The target is the DNA repair protein RecO from Streptococcus, possibly a single domain of it.

Target sequence: MLKSITSKGLVLYNRNFRENDKLVKIFTEQAGKRMFFVKHARNSKLNPVIQPLVMADFLMKINDDGLSYIDDYQEIRTFQHINHDLFTMAYATYVVALADASIQDNEIDSALFVFCKKH

Starting minibinder sequence: MSLEKFAKFLYKLIDKYVPKPKKKGKGEFTKILVKAIEEGKDPKEIFKELSKYEDDEDYKDFKEMNKEFIEFIKKN

Co-folded model of the target and the binder:
């Protein structure tokens, strides 16, 4: 059963799913880290809000047993401009990967600690 | 800690540690990092593969970025 909520969310990443769709991982304040399905993503009104590191107030349908859905959003925002050159995008992708790994994953946190201490 | 504070911190890390334009063409470590990210490698695997670049200036900054991230997580 899907539960409708409104929550702040930070987009971590998206990836292609089927020919025209995307899966989007969002860290939400109200429902934690969740995966969302976005149908026809390139032509969707949701396209601006599913980009990595974008924050918005999302209206969502949460599914604890599968993919969730985004109904609408408000107050789309970023906190700095991020250039889309290759190096900047790679570092942004890595920083997002660190963020994703740090959420409820003690094994990944341990690996990061060992790396930081040695170096 | 609020989600907004966390997001602002991530943006700060990216802005602070991305190699500056005058160094882009010289970054052997940065080229390897880009390739690993494009291949979708696990952060744990990325760390192990990159440690052999101990004297690379971009790698030194990369290590500091990871340390700052860990320090932030510990405090928050």
């Amino acid at each position: 059963m899907l539960k409708s909520i409104t929550s702040k969310g930070l987009v971590l990443y998206n990836r292609n799913f089927r020919e025209n769709d995307k899966l989007v991982k969002i860290f939400t304040e109200q429902a934690g880290k969740r995966m969302f399905f976005v149908k026809h993503a390139r032509n969707s009104k949701l396209n601006p809000v599913i980009q990595p590191l974008v924050m918005a107030d999302f209206l969502m349908k949460i599914n604890d047993d599968g993919l969730s859905y985004i109904d609408d959003y408000q107050e789309i925002r970023t906190f700095q401009h991020i250039n889309h050159d290759l190096f900047t995008m790679a570092y942004a992708t890595y920083v997002v990967a660190l963020a994703d790994a740090s959420i409820q994953d003690n094994e990944i946190d341990s690996a990061l600690f060992v790396f930081c201490k040695k170096h | 800690m609020s989600l907004e504070k966390f997001a602002k911190f991530l943006y700060k890390l990216i802005d602070k540690y991305v190699p500056k334009p005058k160094k882009k063409g010289k970054g052997e470590f940065t080229k390897i990092l880009v390739k690993a990210i494009e291949e979708g490698k696990d952060p744990k695997e990325i760390f192990k593969e990159l440690s052999k670049y101990e004297d690379d200036e971009d790698y030194k900054d990369f290590k500091e970025m990871n340390k700052e991230f860990i320090e932030f997580i510990k405090k928050n």

All structures and outcomes here were predicted by computer, and none was measured in an experiment.

## Mutant 1: position 65

M to L at position 65 of the starting binder replaced a helix 4 residue that lay against target Y91, Y94 and V95. The calculation strongly disfavored it, so the start remained the working design. L65 kept only Y94, and the binder adopted a different pose. Branched leucine probably could not reach along this surface as flexible methionine had.

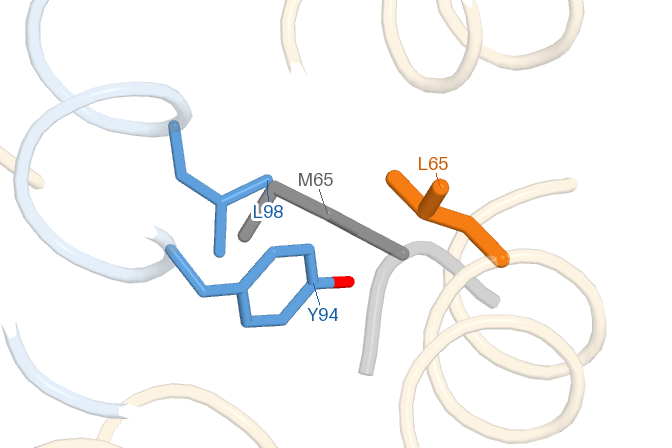
M to L at position 65 near target Y94 and L98, with the old binder laid onto the new pose, the old side chain gray, the new one orange and target residues blue. Each close-up shows one of several predicted models, with close polar atoms joined by dashes; the text goes by what most predictions agree on, which may be fewer bonds.

## Mutant 2: positions 3 and 37

L to V at position 3 was paired with I to L at position 37. In helix 1, L3 had nestled among target K8, G9, L10, F27, E29 and M55, with a backbone hydrogen bond to E29; in helix 2, I37 had touched target T93 and Y94. The result was a large predicted loss, with no reliable placement of the binder. Valine may have underfilled the L3 site, though either mutation could have been responsible.

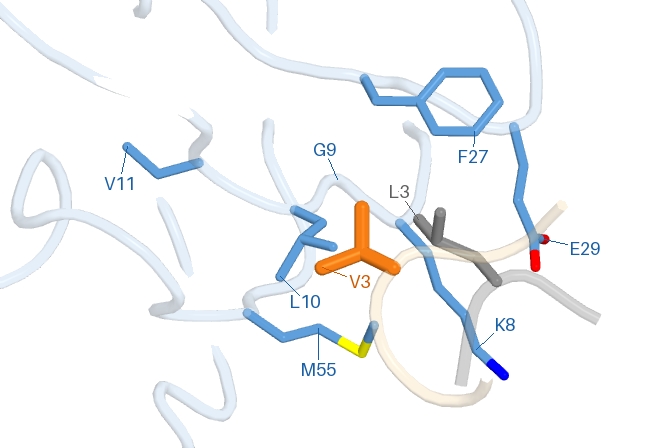
L to V at position 3, laid onto the earlier pose among target K8, G9, L10, F27, E29 and M55.

## Mutant 3: position 2

S to D at position 2 altered a loop residue that only grazed target E29. This was computed to be very unfavorable, and the binding pose became uncertain. Repulsion between the new carboxylate and E29 was a plausible cause.

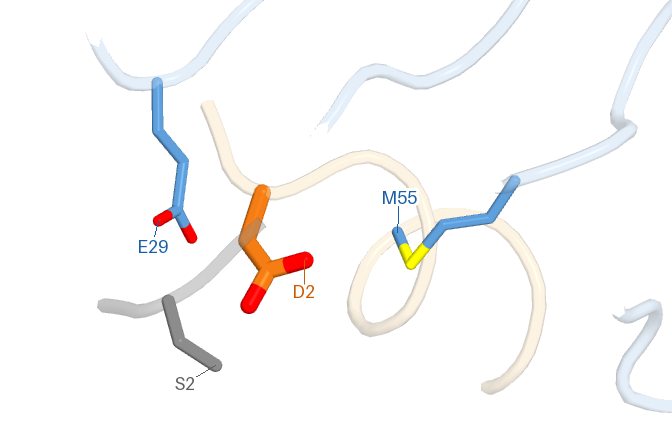
S to D at position 2, laid onto the earlier pose near target E29 and M55.

## Mutant 4: position 18

V to G at position 18 removed a loop side chain that had rested on target T88 and Y91. The mutant was expected to be a much weaker binder. G18 made no lasting contact and the pose changed, probably because glycine both gave up nonpolar packing and loosened the loop.

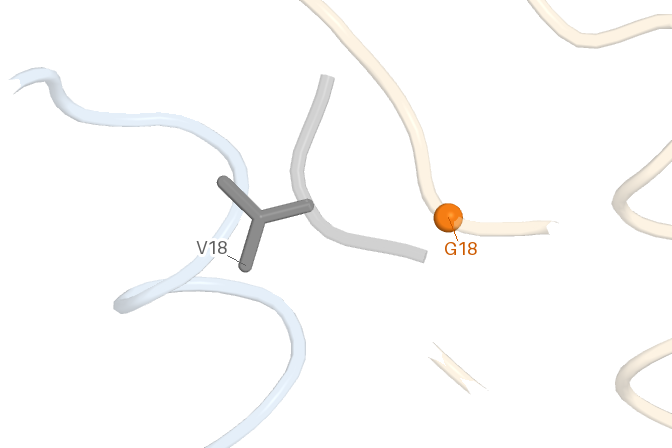
V to G at position 18, with the old binder laid onto the new pose and no target residue close enough to draw.

## Mutant 5: position 21

P to A at position 21 changed a loop residue with no consistent target contact. The calculation disfavored it. A21 reached target F87 and Y91, and binder K22 formed a salt bridge with target D85, but the pose shifted and helix 1 lost contacts with target L53, T78 and F79. Proline's rigidity may have helped keep the binder in register.

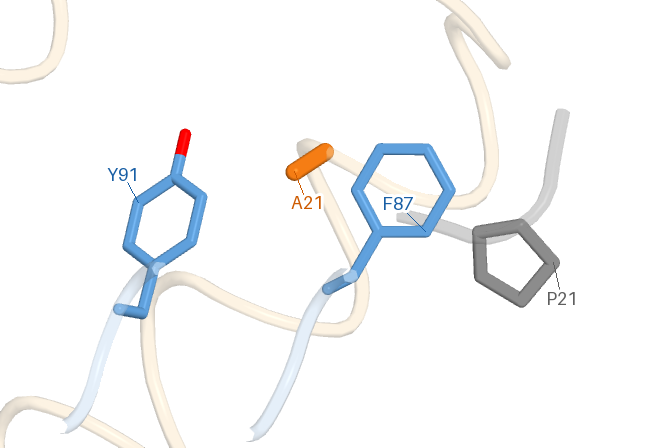
P to A at position 21 near target F87 and Y91, with the old binder laid onto the new pose.

## Mutant 6: positions 33 and 37

L to F at position 33 and I to L at position 37 both fell in helix 2, where L33 had touched target Y91 and I37 had touched target T93 and Y94. Together they gave a predicted loss. F33 met A90 and Y94, L37 retained only T93, and binder E4, A7 and K8 left target F79. Both mutants carrying L37 had lost ground, casting suspicion on it without isolating it.

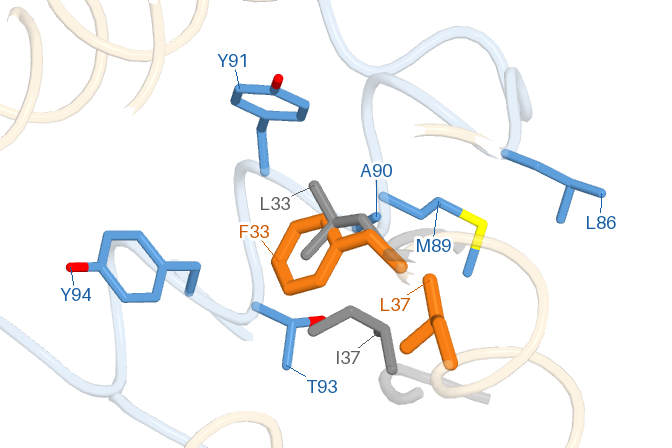
L to F at position 33 and I to L at position 37 near target A90, Y91, T93 and Y94, with the old binder laid onto the new pose.

## Mutant 7: positions 32 and 33

I to E at position 32 accompanied L to F at position 33. I32 had no regular contact with the target, while L33 lay against target Y91. The pair was favored by the calculation and became the working design. F33 spanned target A90, Y91 and Y94, and E32 stayed off the interface. The wider aromatic packing might have helped, as might a charge in place of a possibly exposed nonpolar group; this mutant could not separate the two.

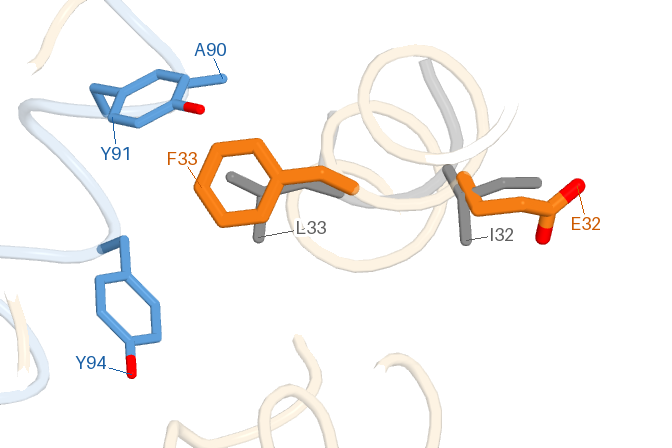
I to E at position 32 and L to F at position 33, with target A90, Y91 and Y94.

## Mutant 8: positions 14 and 37

I to F at position 14 came with I to P at position 37. I14, in helix 1, had touched target A92 and V95, and I37 now lay on target A90, T93 and Y94. A large loss was predicted. F14 met target F79, T88, Y91 and A92 but left V95, while binder E4, A7 and K8 lost F79. P37 kept the same neighbors. The bulky ring may have displaced helix 1, or proline may have strained helix 2.

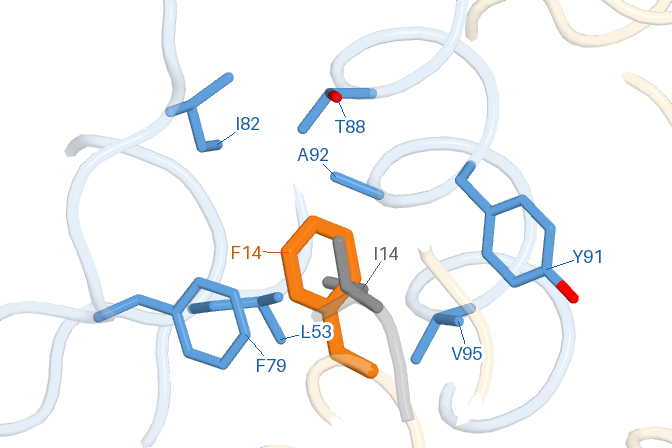
I to F at position 14 among target L53, F79, I82, T88, Y91, A92 and V95.

## Mutant 9: positions 7 and 18

A to L at position 7 was combined with V to P at position 18. A7 had sat against target L10 and F79, and V18 against target T88 and Y91. The combination was computed to be highly unfavorable and yielded no dependable pose. Leucine may have been too large for alanine's space, or proline may have distorted the turn after helix 1.

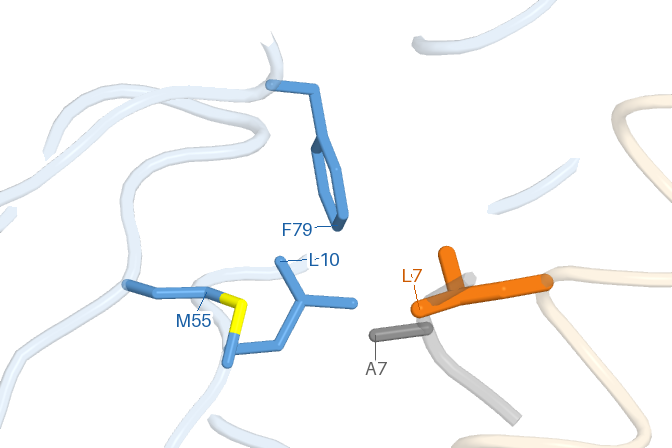
A to L at position 7 near target L10, M55 and F79.

## Mutant 10: positions 10 and 73

L to V at position 10 and I to M at position 73 affected helices 1 and 4. Binder L10 had contacted target L53, V95 and A99, and I73 had contacted target S102 and F113. The calculation strongly disfavored the pair. V10 no longer reached A99, M73 only brushed S102, and binder F6 lost target F27. Thinner packing at either site could have accounted for the loss.

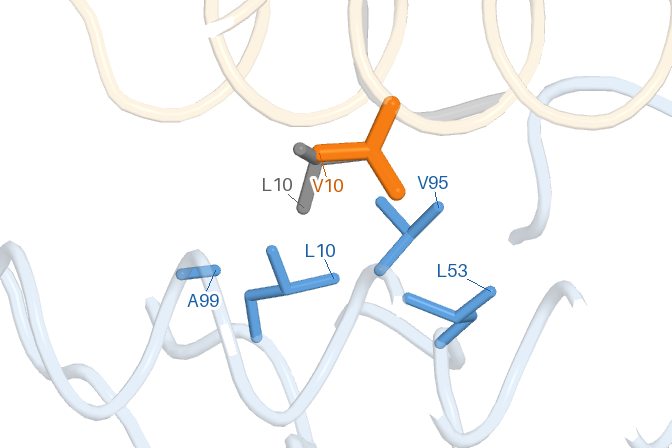
L to V at binder position 10 near target L10, L53, V95 and A99.

## Mutant 11: positions 11 and 66

Y to M at position 11 went with N to Y at position 66. Y11 had hydrogen-bonded to the backbone of target L53 and lain among L53, T78, F79, Q80 and I82; N66, in helix 4, had hydrogen-bonded to target Y94. Much weaker binding was expected. M11 touched only F79, and Y66 met target L98 instead. Both hydrogen bonds were gone, along with most of the Y11 packing, and any of these losses could have mattered.

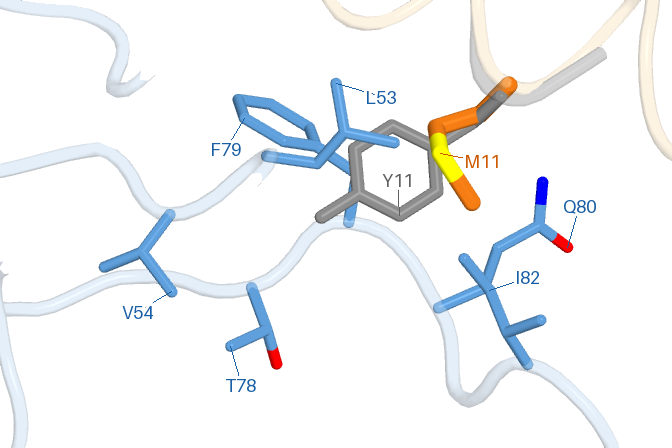
Y to M at position 11 among target L53, V54, T78, F79, Q80 and I82.

## Mutant 12: positions 46 and 69

I to Y at position 46 was joined by F to H at position 69. I46, in helix 3, had touched target Y94, while F69, in helix 4, had covered target L98, A99 and S102. The predicted loss was large, and the binder could not be placed with confidence. Polar histidine may have suited that mostly nonpolar patch poorly, or tyrosine may have crowded Y94.

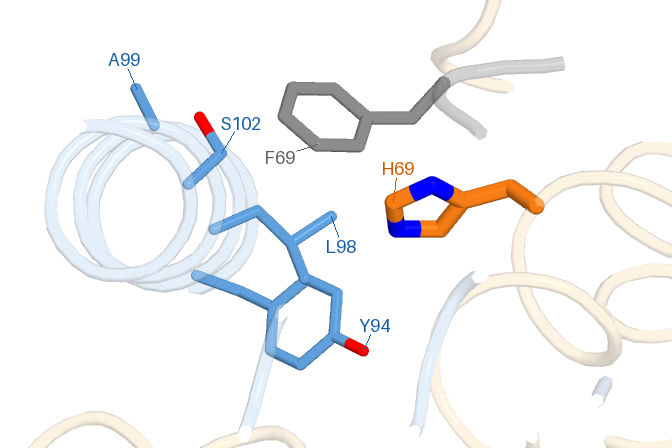
F to H at position 69, laid onto the earlier pose near target Y94, L98, A99 and S102.

## Mutant 13: positions 14 and 69

I to V at position 14 and F to W at position 69 shrank the residue on target A92 and V95 and enlarged the one on target L98, A99 and S102. This was heavily disfavored by the calculation. In a shifted pose, V14 met target L53 and F79, W69 traded S102 for V95, and binder L3 lost its hydrogen bond to target E29. Either size change may have unseated the binder.

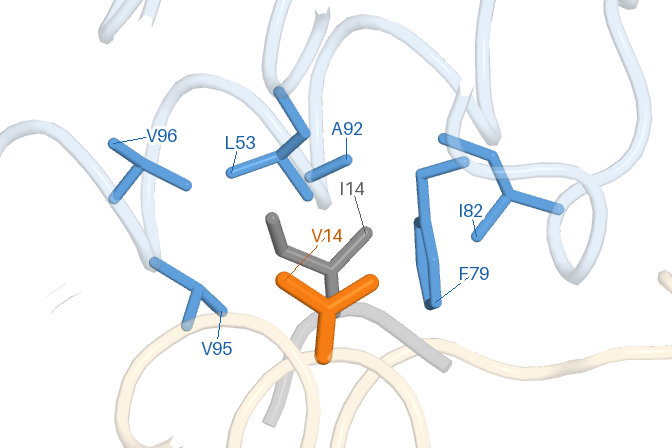
I to V at position 14 near target L53, F79, A92 and V95, with the old binder laid onto the new pose.

## Mutant 14: positions 17 and 69

Y to H at position 17 was made alongside F to I at position 69. Y17, at the end of helix 1, had skimmed target Y91, and F69 had rested on target L98, A99 and S102. The pair was computed to be very unfavorable. H17 lay against Y91, but I69 kept only L98, and binder N66 lost its hydrogen bond to target Y94. Isoleucine possibly covered too little of the patch, although its effect was not isolated.

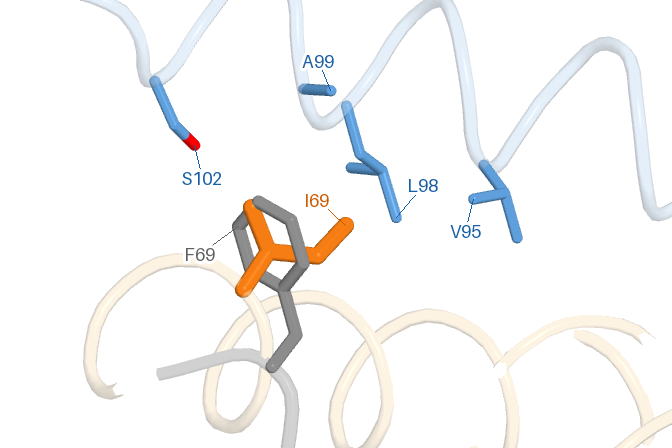
F to I at position 69 near target V95, L98, A99 and S102.

## Mutant 15: positions 38 and 69

E to M at position 38 changed a helix 2 residue marginally in contact with target L86, while F to Y at position 69 added a hydroxyl to the ring on target L98, A99 and S102. The calculation showed a large loss and no trustworthy pose. Burying the hydroxyl may have been costly. Every replacement of F69 had fared badly, but always beside another mutation.

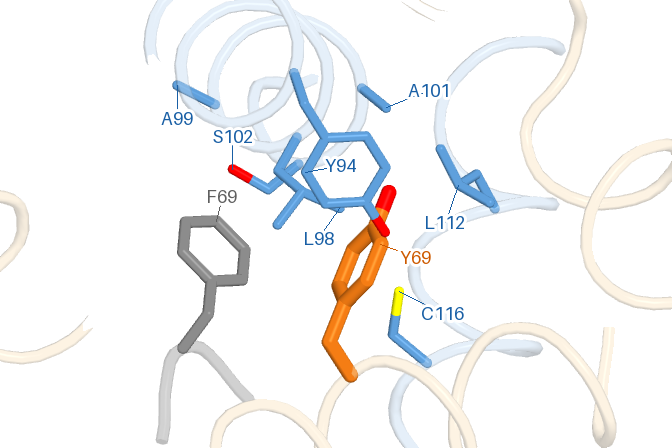
F to Y at position 69, laid onto the earlier pose near target Y94, L98, A99 and S102.

## Mutant 16: positions 8 and 17

K to W at position 8 and Y to I at position 17 both lay in helix 1, where binder K8 had touched target F79 and Y17 had grazed target Y91. The mutant was expected to bind far more weakly. I17 settled against Y91, but W8 found no stable partner, binder L10 lost target L53, and binder Y11 lost target T78 and I82. Either mutation may have disturbed how the helix sat.

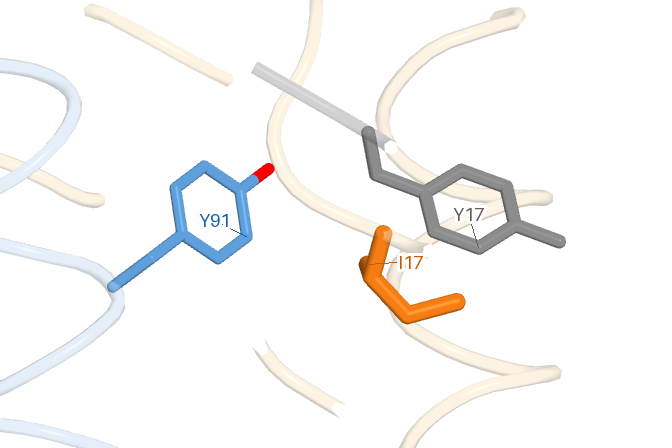
Y to I at position 17 beside target Y91.

## Mutant 17: position 33

F to L at position 33 restored the original residue while keeping E32, removing the ring from target A90, Y91 and Y94. The calculation was essentially indifferent, and the working design kept F33. L33 touched only Y91, so the ring's extra contacts apparently added little. That pointed to E32 as the likelier source of the gain in mutant 7, for reasons the contacts did not reveal.

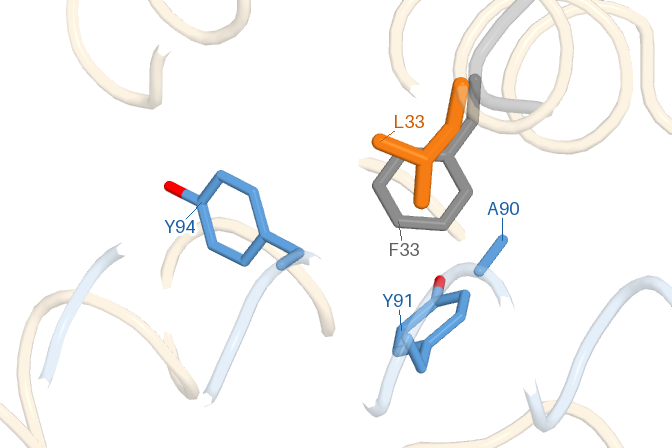
F to L at position 33 near target A90, Y91 and Y94.

## Mutant 18: position 15

D to H at position 15 replaced a helix 1 residue that had made only glancing contact with target Q80. This was a predicted gain, and H15 entered the working design. Histidine lay against Q80 and hydrogen-bonded to it. Its ring probably offered both a polar partner and a packing surface that the shorter aspartate had not provided.

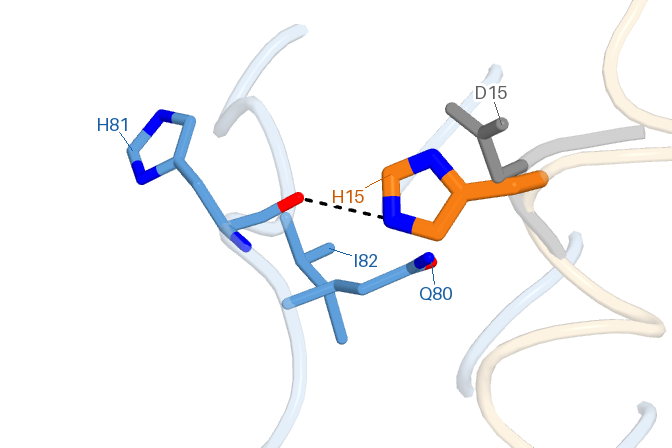
D to H at position 15 near target Q80, H81 and I82.

## The final design and the target's preferences

The best design carried D to H at position 15, I to E at position 32 and L to F at position 33. Its interface was modelled with confidence, and it was expected to be a much stronger binder than the start.

Final sequence: MSLEKFAKFLYKLIHKYVPKPKKKGKGEFTKEFVKAIEEGKDPKEIFKELSKYEDDEDYKDFKEMNKEFIEFIKKN

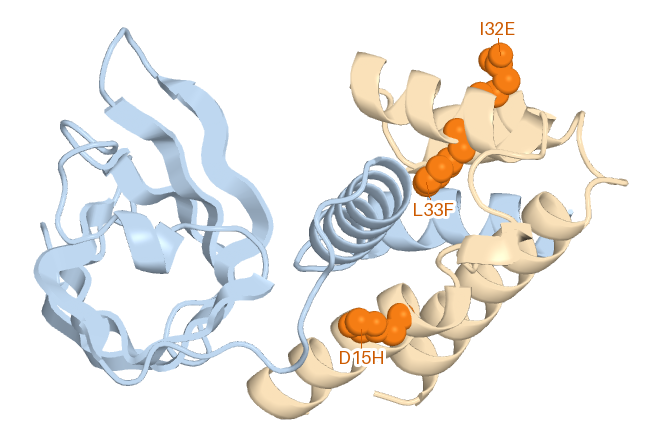
The whole final complex, with the target pale blue, the binder pale orange and side chains that differ from the start as orange spheres.

The predictions favored a closely fitted, largely nonpolar interface. On the target helix bearing Y91, Y94, V95, L98 and A99, single mutations supported methionine at binder position 65 and valine rather than glycine at 18. Paired mutations suggested, less firmly, keeping L10, I14, I37 and F69 there, with N66 hydrogen-bonded to target Y94. Position 33 accepted leucine or phenylalanine.

Toward the target's strands and the loop around F79, the favored designs kept binder L3 in its pocket, a small A7, and Y11 bonded to the backbone of target L53, again on paired evidence. The gains came at or beyond the rim, from histidine at position 15 against target Q80 and probably glutamate at the noncontacting position 32.

The calculations argued against an acid at position 2 near target E29, against loosening the loop at positions 18 and 21, and, more tentatively, against resizing the central nonpolar side chains. New contacts brought no predicted benefit in mutants where helix 1 lost its hold around target L53 and F79.